The target is the chaperone NapD from Escherichia coli: MHTNWQVCSLVVQAKSERISDISTQLNAFPGCEVAVSDAPSGQLIVVVEAEDSETLIQTIESVRNVEGVLAVSLVYHQQEEQGEETP

The starting binder is an antibody Fv: VH: QVQLVQSGAEVKKPGSSVKVSCKASGYKGRFNFINWVRQAPGQGLEYLGIIDIEEGIRNYNEKFKGRVTITADKSTSTAYMELSSLRSEDTAVYYCARRGGRGRRRRNFFDVWGQGTMVTVSS VL: DVVMTQSPLSLPVTLGQPASISCRSSQSDSLLQQPNNLYWFQQRPGQSPRRLIYQAGNRRSGVPDRFSGSGSGTDFTLKISRVEAEDVGVYYCMQKHDLPYTFGQGTKLEIK

A model of the two together, with the target as the first chain:
């Protein structure tokens, strides 16, 4: 079975006071991790992984639909190569 | 392959500032998150903050509020940590460390460290 | 901030004997019960730290199998089954559950 492992990075904008709550919700989504959060600027970097592009898109839409999320920008998207991670 | 090369040692007077650089080389792709950690002589590790080199989004340890600034130049793959209003307590080795964080490689937390930059604050 | 407390802080060990280092988190919530949020580092004298154990129990490539990590919830352990001379150094746990990431105080392992 071919794997189409998907990885993306999102910039998420939200109000400063909601960053902590939103981070908790996003970290609970499968394949989703808040890598950096900056409450004063209302920004988060969210890394998302999924087994295929359909699942990735569904996860991105789930992020977009979290109450308090104002904008979601896809800033990186890659289908994972067959090789192992670099050292 | 992936290497983090830091700027050289510095001697500073109290009240001044220091800016340490950390150049990443040999990496491919995105998610180059650079963390800054320091270690005072004979002491443990203390976290300063993180930056995404590509997006410039960063987070600081509140302990250093107002004194630490972390920036990046993505064209040179270099992160910078500046610490202002230096005190003798800021004498330490300052390290940068990579956090890789995408796909199946999420296990790359702090997998590559720079060589360290000694900052000495004395009169 | 999450406080990570290591014990012991000083660990003299005879060559060939086992060593055990504990790390306890101040947070008891369900997120810290996931071993994925805990890492172990080794710092040999005069060197930068290096990662030994990721996600509580997984060894980094090139780390000898005499090193093992275990634990869950708030309590984690690094074990060395047979201490060798090259194991001298300071060992740190780190949590990555929340920013700022925090380290334990360090455990200095020495040969008696």
């Amino acid at each position: 079975m071919h794997t189409n492992w998907q990885v993306c990075s999102l910039v998420v904008q939200a109000k400063s006071e909601r960053i902590s709550d939103i981070s908790t919700q996003l970290n609970a989504f499968p394949g989703c991790e808040v890598a950096v959060s900056d409450a004063p600027s209302g920004q988060l970097i969210v890394v998302v992984e999924a087994e295929d592009s359909e699942t990735l898109i569904q996860t991105i839409e789930s992020v977009r639909n979290v109450e308090g999320v104002l904008a979601v920008s896809l800033v990186y998207h890659q289908q994972e190569e067959q090789g192992e991670e670099t050292p | 392959q992936v290497q983090l090369v830091q700027s050289g040692a510095e001697v500073k007077k109290p009240g001044s500032s220091v800016k340490v650089s950390c150049k990443a080389s040999g990496y491919k792709g995105r998610f180059n998150f650079i963390n800054w950690v320091r270690q005072a002589p004979g002491q443990g590790l203390e976290y300063l903050g993180i930056i995404d080199i590509e997006e410039g989004i960063r987070n600081y340890n509140e302990k250093f509020k107002g004194r630490v600034t972390i920036t990046a130049d993505k064209s040179t793959s270099t992160a910078y940590m500046e610490l202002s209003s230096l005190r003798s307590e800021d004498t330490a080795v300052y390290y940068c460390a990579r956090r890789g964080g995408r796909g199946r490689r999420r296990r790359n937390f702090f997998d590559v460290w720079g060589q360290g930059t000694m900052v000495t604050v004395s009169s | 901030d999450v406080v990570m407390t290591q014990s012991p802080l000083s660990l003299p060990v005879t060559l060939g004997q086992p060593a055990s280092i504990s790390c306890r988190s101040s947070q008891s919530d369900s997120l810290l019960q996931q071993p994925n949020n805990l890492y172990w580092f080794q710092q040999r004298p005069g060197q930068s730290p290096r990662r030994l154990i990721y996600q509580a129990g997984n060894r980094r490539s090139g780390v000898p199998d005499r090193f093992s990590g275990s634990g869950s919830g708030t309590d984690f352990t690094l074990k060395i089954s047979r201490v060798e001379a090259e194991d001298v150094g300071v060992y740190y746990c780190m949590q990555k559950h929340d920013l700022p990431y925090t380290f334990g105080q360090g455990t200095k392992l020495e040969i008696k």

All structures and outcomes here are computed predictions, not laboratory measurements.

Trial 1 puts glycine in place of H:Arg30, serine in place of L:Gln33 and arginine in place of L:Pro35 (H: and L: mark the binder's heavy and light chains, target residues have no prefix, and each chain is numbered sequentially). Of the old residues, only H:Arg30 touches the target, at Tyr76. Predicted binding improves, and this design becomes the parent. The glycine only grazes Tyr76, and neither new light-chain residue makes a lasting contact. H:Arg105 takes over from H:Arg106 in lying against Glu49, but the contacts do not clearly explain the gain.

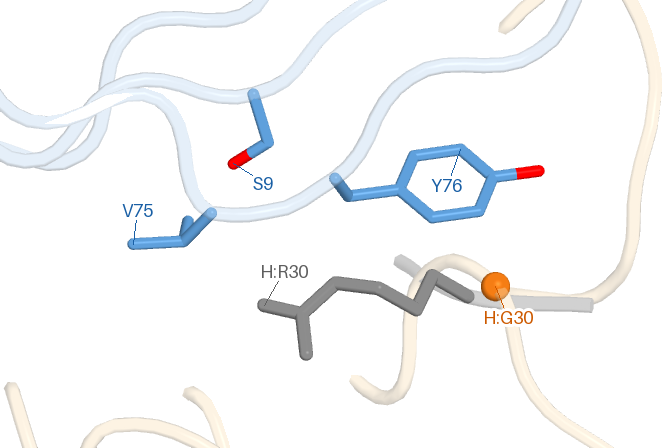
Glycine in place of H:Arg30 near Val75 and Tyr76, with the old side chain gray, the new residue orange and the target blue. Throughout, dashed lines are the polar contacts of just the one model drawn; only those that persist from model to model count as bonds in the text.

Trial 2 puts serine in place of H:Gly29, lysine in place of H:Arg58 and serine in place of H:Arg104. Only H:Arg104 is closely engaged, against Trp5 and Glu80. With these changes, we expect much looser binding. H:Ser104 hydrogen bonds to both partners, but the binder shifts, separating H:Phe33 from Val47 and H:Ile57 from Val11. The lost hydrophobic packing may outweigh the new bonds.

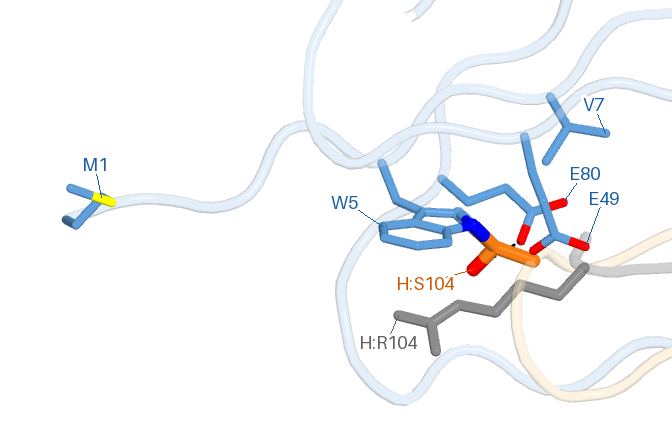
Serine in place of H:Arg104, with target Trp5, Glu49 and Glu80.

Trial 3 puts tyrosine in place of both H:Arg58 and H:Arg107, methionine in place of L:Leu32 and leucine in place of L:Tyr101. H:Arg107 forms a salt bridge with Glu84, while the others touch little or nothing. The substitutions reduce predicted affinity. H:Tyr107 hydrogen bonds to Glu84 but cannot pair with its charge, and H:Ile57 leaves Val11 and Val36. Either loss could contribute.

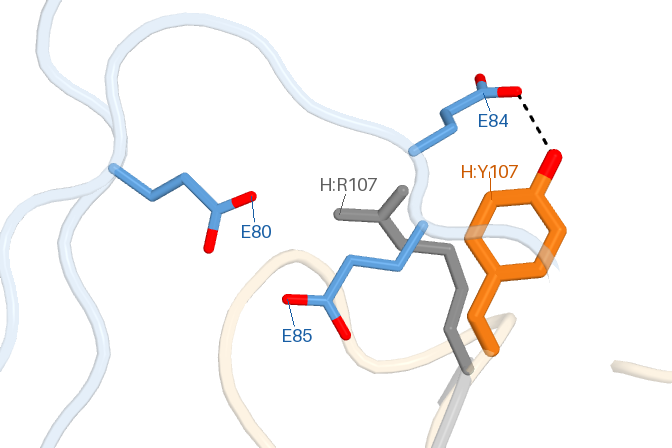
Tyrosine in place of H:Arg107, with target Glu80, Glu84 and Glu85.

Trial 4 puts aspartate in place of L:Asn37, serine in place of L:Gly57 and threonine in place of L:Leu99. Only the leucine reaches the target, brushing Ala35. Modelled binding improves, and all three changes pass into the parent. None of the new residues holds a contact, so the benefit is probably indirect: H:Ile57 now meets Asp38, H:Asn59 settles against Ser37, and L:Arg35 hydrogen bonds to the Asn27 backbone.

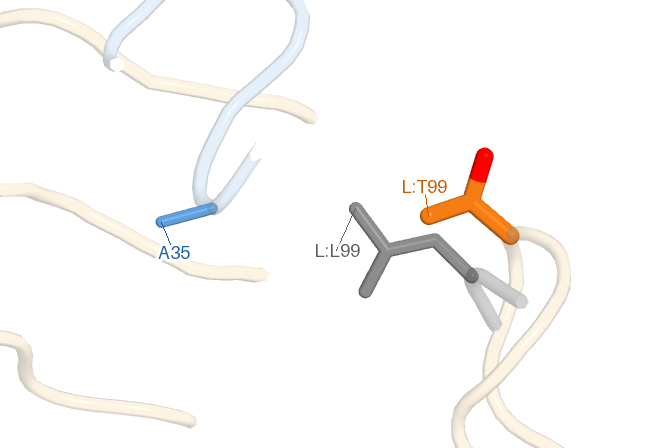
Threonine in place of L:Leu99, with target Ala35.

Trial 5 puts tyrosine in place of both H:Phe31 and H:Arg102, leucine in place of H:Arg104 and tryptophan in place of L:Tyr101. H:Phe31 covers Val7, Cys8, Ser9, Val47 and Tyr76, the arginines touch Gln78 and Trp5 respectively, and L:Tyr101 grazes Ala35. The expected result is looser binding. In a shifted pose, H:Tyr31 keeps only Tyr76, while H:Leu104 occupies Val7 and Val47. The added hydroxyl at H:31 may suit this largely nonpolar patch poorly.

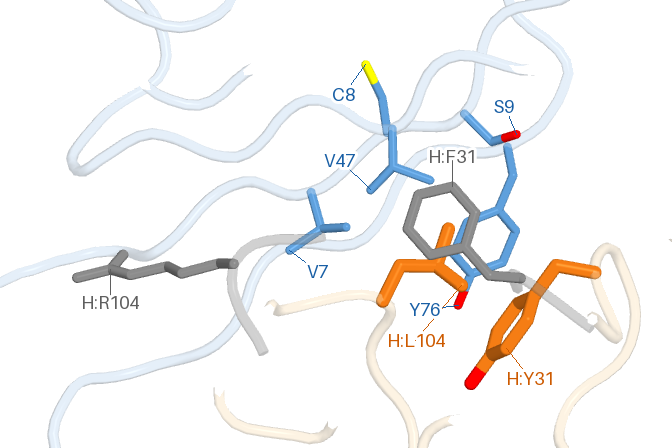
Leucine in place of H:Arg104 and tyrosine in place of H:Phe31 near target Val7, Val47 and Tyr76, with the parent overlaid on the new pose.

Trial 6 puts tyrosine in place of both H:Phe33 and L:Leu31, and serine in place of H:Arg104. H:Phe33 lies across Ala35, Val36, Ile45 and Val47, H:Arg104 touches Trp5, and the leucine is free. The substitutions sharply reduce predicted affinity. The binder moves, bringing L:Tyr31 to Asn27 and Glu33 and H:Ser104 to Glu49, but H:Tyr33 retains only Val47. Poorer coverage of the hydrophobic strands is a likely cost.

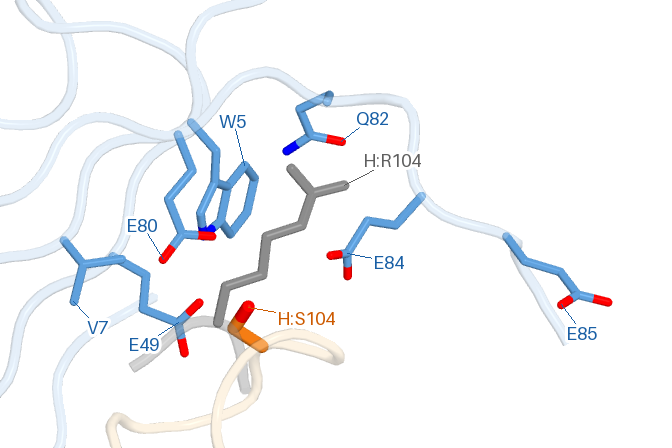
Serine in place of H:Arg104, with target Trp5, Val7 and Glu49.

Trial 7 puts tyrosine in place of H:Phe33, leucine in place of H:Glu55 and glycine in place of H:Arg102. Beside the phenylalanine's patch, H:Glu55 rests on Val11, Ile45 and Val75, while H:Arg102 touches Gln78. Computed binding is reduced. The tyrosine loses Val47, the leucine keeps only Ile45, and the glycine gives up Gln78. A more hydrophobic side chain at H:55 apparently does not ensure better packing.

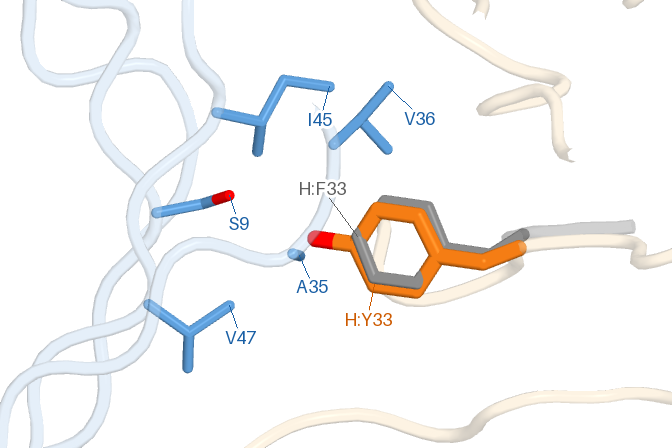
Tyrosine in place of H:Phe33, with target Ala35, Val36, Ile45 and Val47.

Trial 8 puts glutamate in place of H:Asp52, glutamine in place of H:Asn59, alanine in place of H:Arg104 and histidine in place of H:Arg106. These respectively contact Ile45, Ser37, Trp5 and, faintly, Glu49. We expect roughly steady binding, and the parent is retained. H:Gln59 preserves the hydrogen bond to the Ser37 backbone. As the pose shifts, H:Ala104 meets Val7 and Glu49 and H:His106 meets Glu84, perhaps offsetting a weaker contact with Ile45.

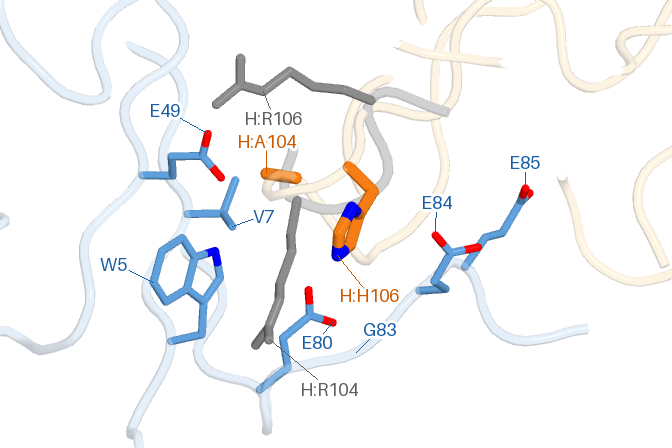
Alanine in place of H:Arg104 and histidine in place of H:Arg106, with target Val7, Glu49 and Glu84.

Trial 9 puts leucine in place of H:Asn59, tyrosine in place of H:Arg104 and histidine in place of L:Arg35. H:Asn59 bonds to the backbone of Ser37 and L:Arg35 to those of Asn27 and Cys32, while H:Arg104 touches Trp5. The substitutions greatly reduce modelled affinity. H:Tyr104 hydrogen bonds to Trp5, but the Ser37 and Cys32 bonds disappear and H:Ile57 loses packing. Leucine's side chain cannot hydrogen bond and histidine is shorter than arginine, which plausibly loosens both anchors.

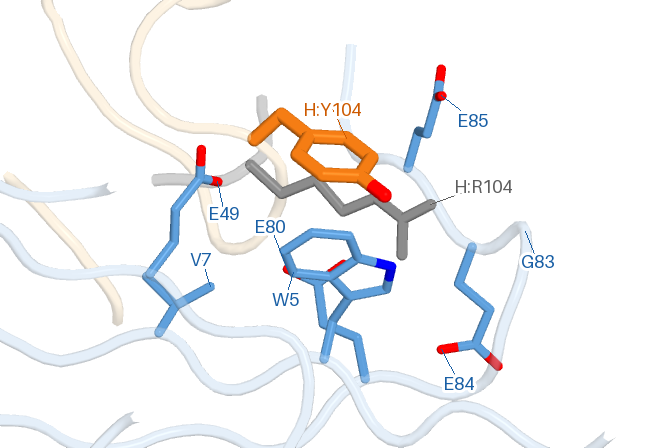
Tyrosine in place of H:Arg104, with target Trp5 and Glu85.

Trial 10 puts leucine in place of H:Glu55, lysine in place of H:Arg58, serine in place of H:Arg104 and proline in place of H:Arg106. The glutamate spans Val11, Ile45 and Val75, and the arginines respectively meet Asp38, Trp5 and, faintly, Glu49. Much looser binding is expected. H:Pro106 lies against Val7, Val47 and Glu49 in an altered pose, and H:Ser104 moves to Gln78. Both H:Leu55 and H:Ile57 lose Val11, suggesting that CDR-H2 is poorly seated.

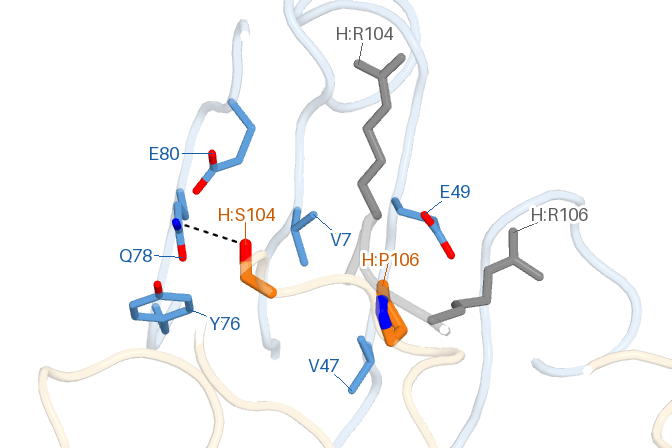
Serine in place of H:Arg104 and proline in place of H:Arg106 near target Val47, Glu49 and Gln78, with the parent overlaid on the new pose.

Trial 11 puts tryptophan in place of H:Phe31, lysine in place of H:Asn59, arginine in place of H:Gly103 and tyrosine in place of L:Arg35. The glycine skims Val7 and Glu49, while the others cover the Val7 patch or bond to the target backbone. Predicted binding is greatly reduced. The binder cannot be placed reliably, so contacts offer no explanation.

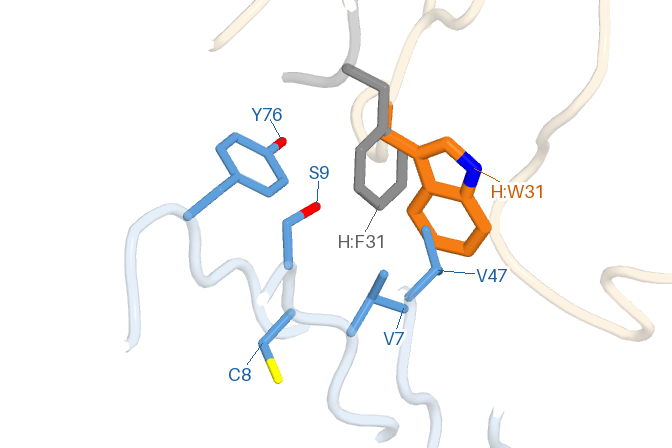
Tryptophan in place of H:Phe31, with target Val7, Val47 and Tyr76.

Trial 12 puts valine in place of H:Gly30, glutamate in place of H:Arg102 and tyrosine in place of H:Arg105. The first grazes Tyr76, the second touches Gln78, and the third has no stable partner. We expect little change in binding, and the parent stands. H:Val30 rests on Tyr76, H:Glu102 bonds to Gln78, and H:Tyr105 covers Val47 while its backbone bonds to Glu49. Losses elsewhere, including the bond from L:Arg35 to Cys32, may cancel these gains.

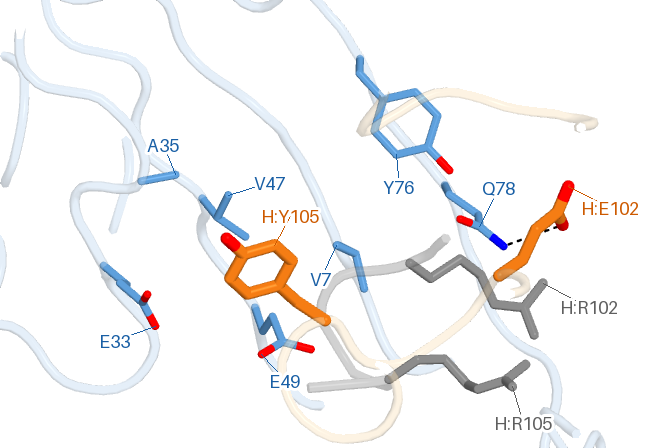
Tyrosine in place of H:Arg105 and glutamate in place of H:Arg102, with target Val47, Glu49 and Gln78.

Trial 13 puts alanine in place of H:Asp52 and serine in place of both H:Arg104 and H:Arg106. They respectively touch Ile45, Trp5 and, marginally, Glu49. The substitutions reduce computed affinity. All three small side chains make only glancing contacts, and the binder moves so that H:Phe31 leaves Val7, Ser9 and Val47, probably the main cost.

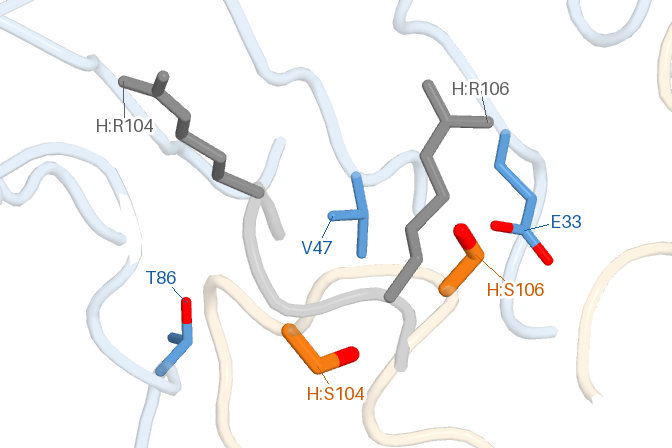
Serine in place of H:Arg104 and H:Arg106 near target Glu33, Val47 and Thr86, with the parent overlaid on the new pose.

Trial 14 puts serine in place of H:Gly29, H:Arg104 and L:Leu32, and tyrosine in place of H:Arg105. Only H:Arg104 has a steady partner, Trp5. Predicted binding improves, and this design becomes the parent. In a shifted pose, H:Ser104 keeps Trp5 and hydrogen bonds to Glu49, H:Tyr105 covers Val47, and the H:Ser29 backbone bonds to Tyr76. The backbones of H:Tyr105 and H:Arg106 also bond to Glu49, and H:Arg106 pairs with Glu33. Each heavy-chain change has appeared earlier without a gain, so the combination probably matters.

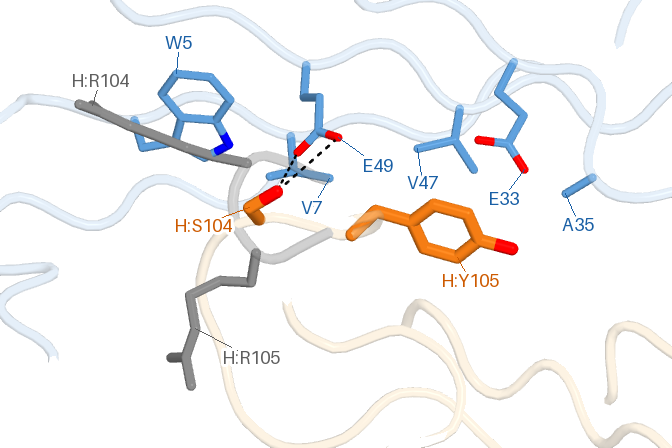
Tyrosine in place of H:Arg105 and serine in place of H:Arg104 near target Trp5, Val47 and Glu49, with the earlier binder overlaid on the new pose.

Trial 15 puts tyrosine in place of H:Phe31, alanine in place of both H:Gly103 and L:Arg35, and leucine in place of H:Arg106. The phenylalanine covers the Val7 patch, the glycine bonds to Glu80, both arginines bond to the Cys32 backbone, and H:Arg106 pairs with Glu33. We expect far looser binding. The pose moves, and H:Tyr31 again keeps only Tyr76. H:Leu106 touches Glu33 without balancing its charge, and L:Ala35 is disengaged. Both packing and polar losses probably contribute.

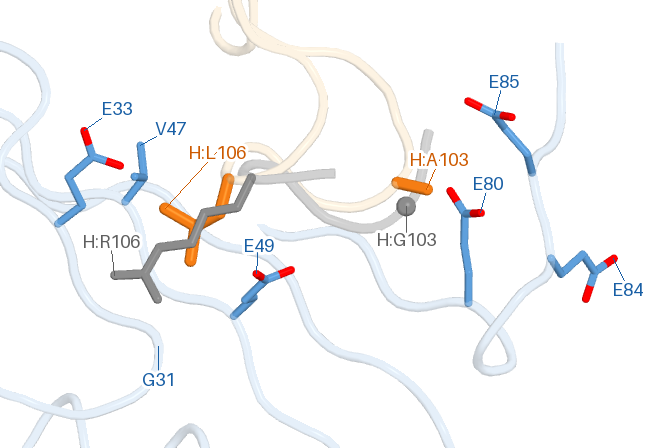
Leucine in place of H:Arg106 and alanine in place of H:Gly103, with target Glu33, Glu49 and Glu80.

Trial 16 puts glutamine in place of H:Arg99, glutamate in place of H:Gly103 and serine in place of L:Arg35. These hydrogen bond to Gln78, Glu80 and Cys32 respectively. The substitutions strongly reduce predicted affinity. All three bonds vanish as the binder shifts, and H:Glu103 sits near Glu49. Removing two positive charges and adding a negative one likely suits this acidic surface poorly.

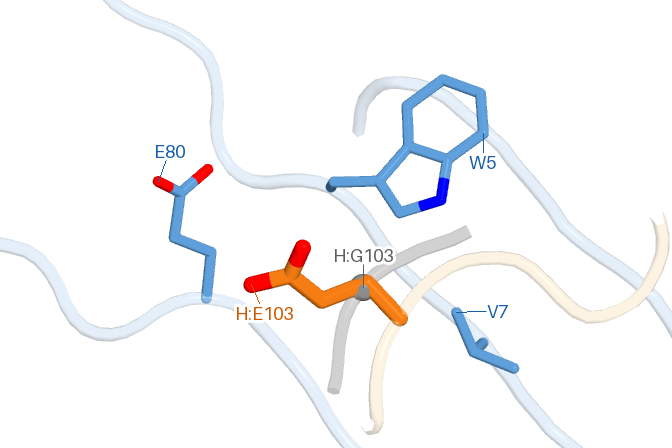
Glutamate in place of H:Gly103, with target Trp5, Val7 and Glu80.

Trial 17 puts tryptophan in place of H:Phe31, isoleucine in place of H:Ser104, histidine in place of H:Arg106 and methionine in place of L:Arg35. The old residues cover the Val7 patch and supply polar links to Glu49, Glu33 and Cys32. Modelled binding falls steeply. H:Trp31 retains much of the patch and hydrogen bonds to Ser9, so the damage may lie elsewhere. H:Ile104 loses the Glu49 bond, H:His106 trades the Glu33 salt bridge for a hydrogen bond, and neither arginine's replacement holds Cys32.

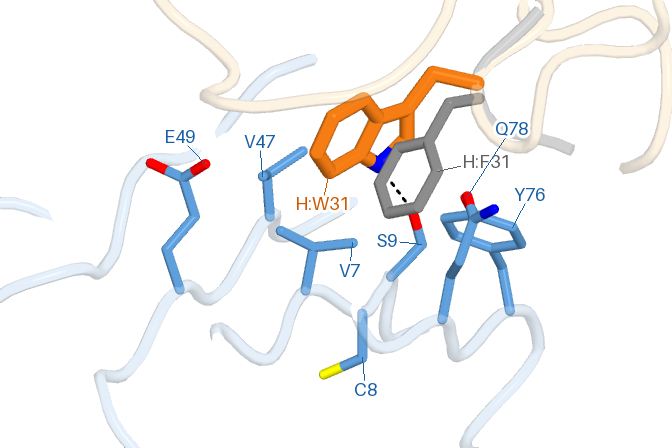
Tryptophan in place of H:Phe31, with target Val7, Ser9, Val47 and Tyr76.

The best design carries the changes from trials 1, 4 and 14, has a confidently modelled interface, and is predicted to bind far better than the start: VH: QVQLVQSGAEVKKPGSSVKVSCKASGYKSGFNFINWVRQAPGQGLEYLGIIDIEEGIRNYNEKFKGRVTITADKSTSTAYMELSSLRSEDTAVYYCARRGGRGSYRRNFFDVWGQGTMVTVSS VL: DVVMTQSPLSLPVTLGQPASISCRSSQSDSLSSQRNDLYWFQQRPGQSPRRLIYQASNRRSGVPDRFSGSGSGTDFTLKISRVEAEDVGVYYCMQKHDTPYTFGQGTKLEIK

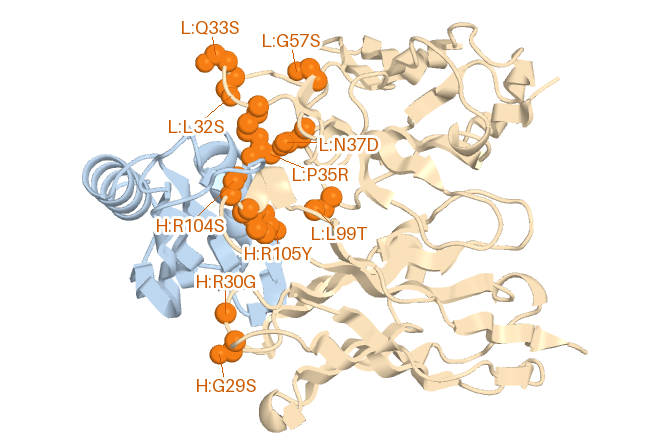
The final complex, with the target pale blue, the binder pale orange and side chains that differ from the start as orange spheres.

The predictions favor a binder that covers NapD's hydrophobic strands with phenylalanine at H:31 and H:33, glutamate at H:55 and isoleucine at H:57. Around this core, they favor an amide side chain at H:59 for the Ser37 backbone, arginine at L:35 for the Cys32 backbone, and positive charge near Glu33 from H:Arg106 and L:Lys96. In CDR-H3, glycine at H:103, serine at H:104 and tyrosine at H:105 together suit the surface formed by Glu80, Trp5, Glu49 and Val47. The predictions disfavor larger rings at H:31 or H:33, leucine at H:55, replacing H:Gly103 or L:Arg35, and new contacts gained by pulling H:Ile57 off Val11. Because every trial combines several changes, each of these preferences remains an inference.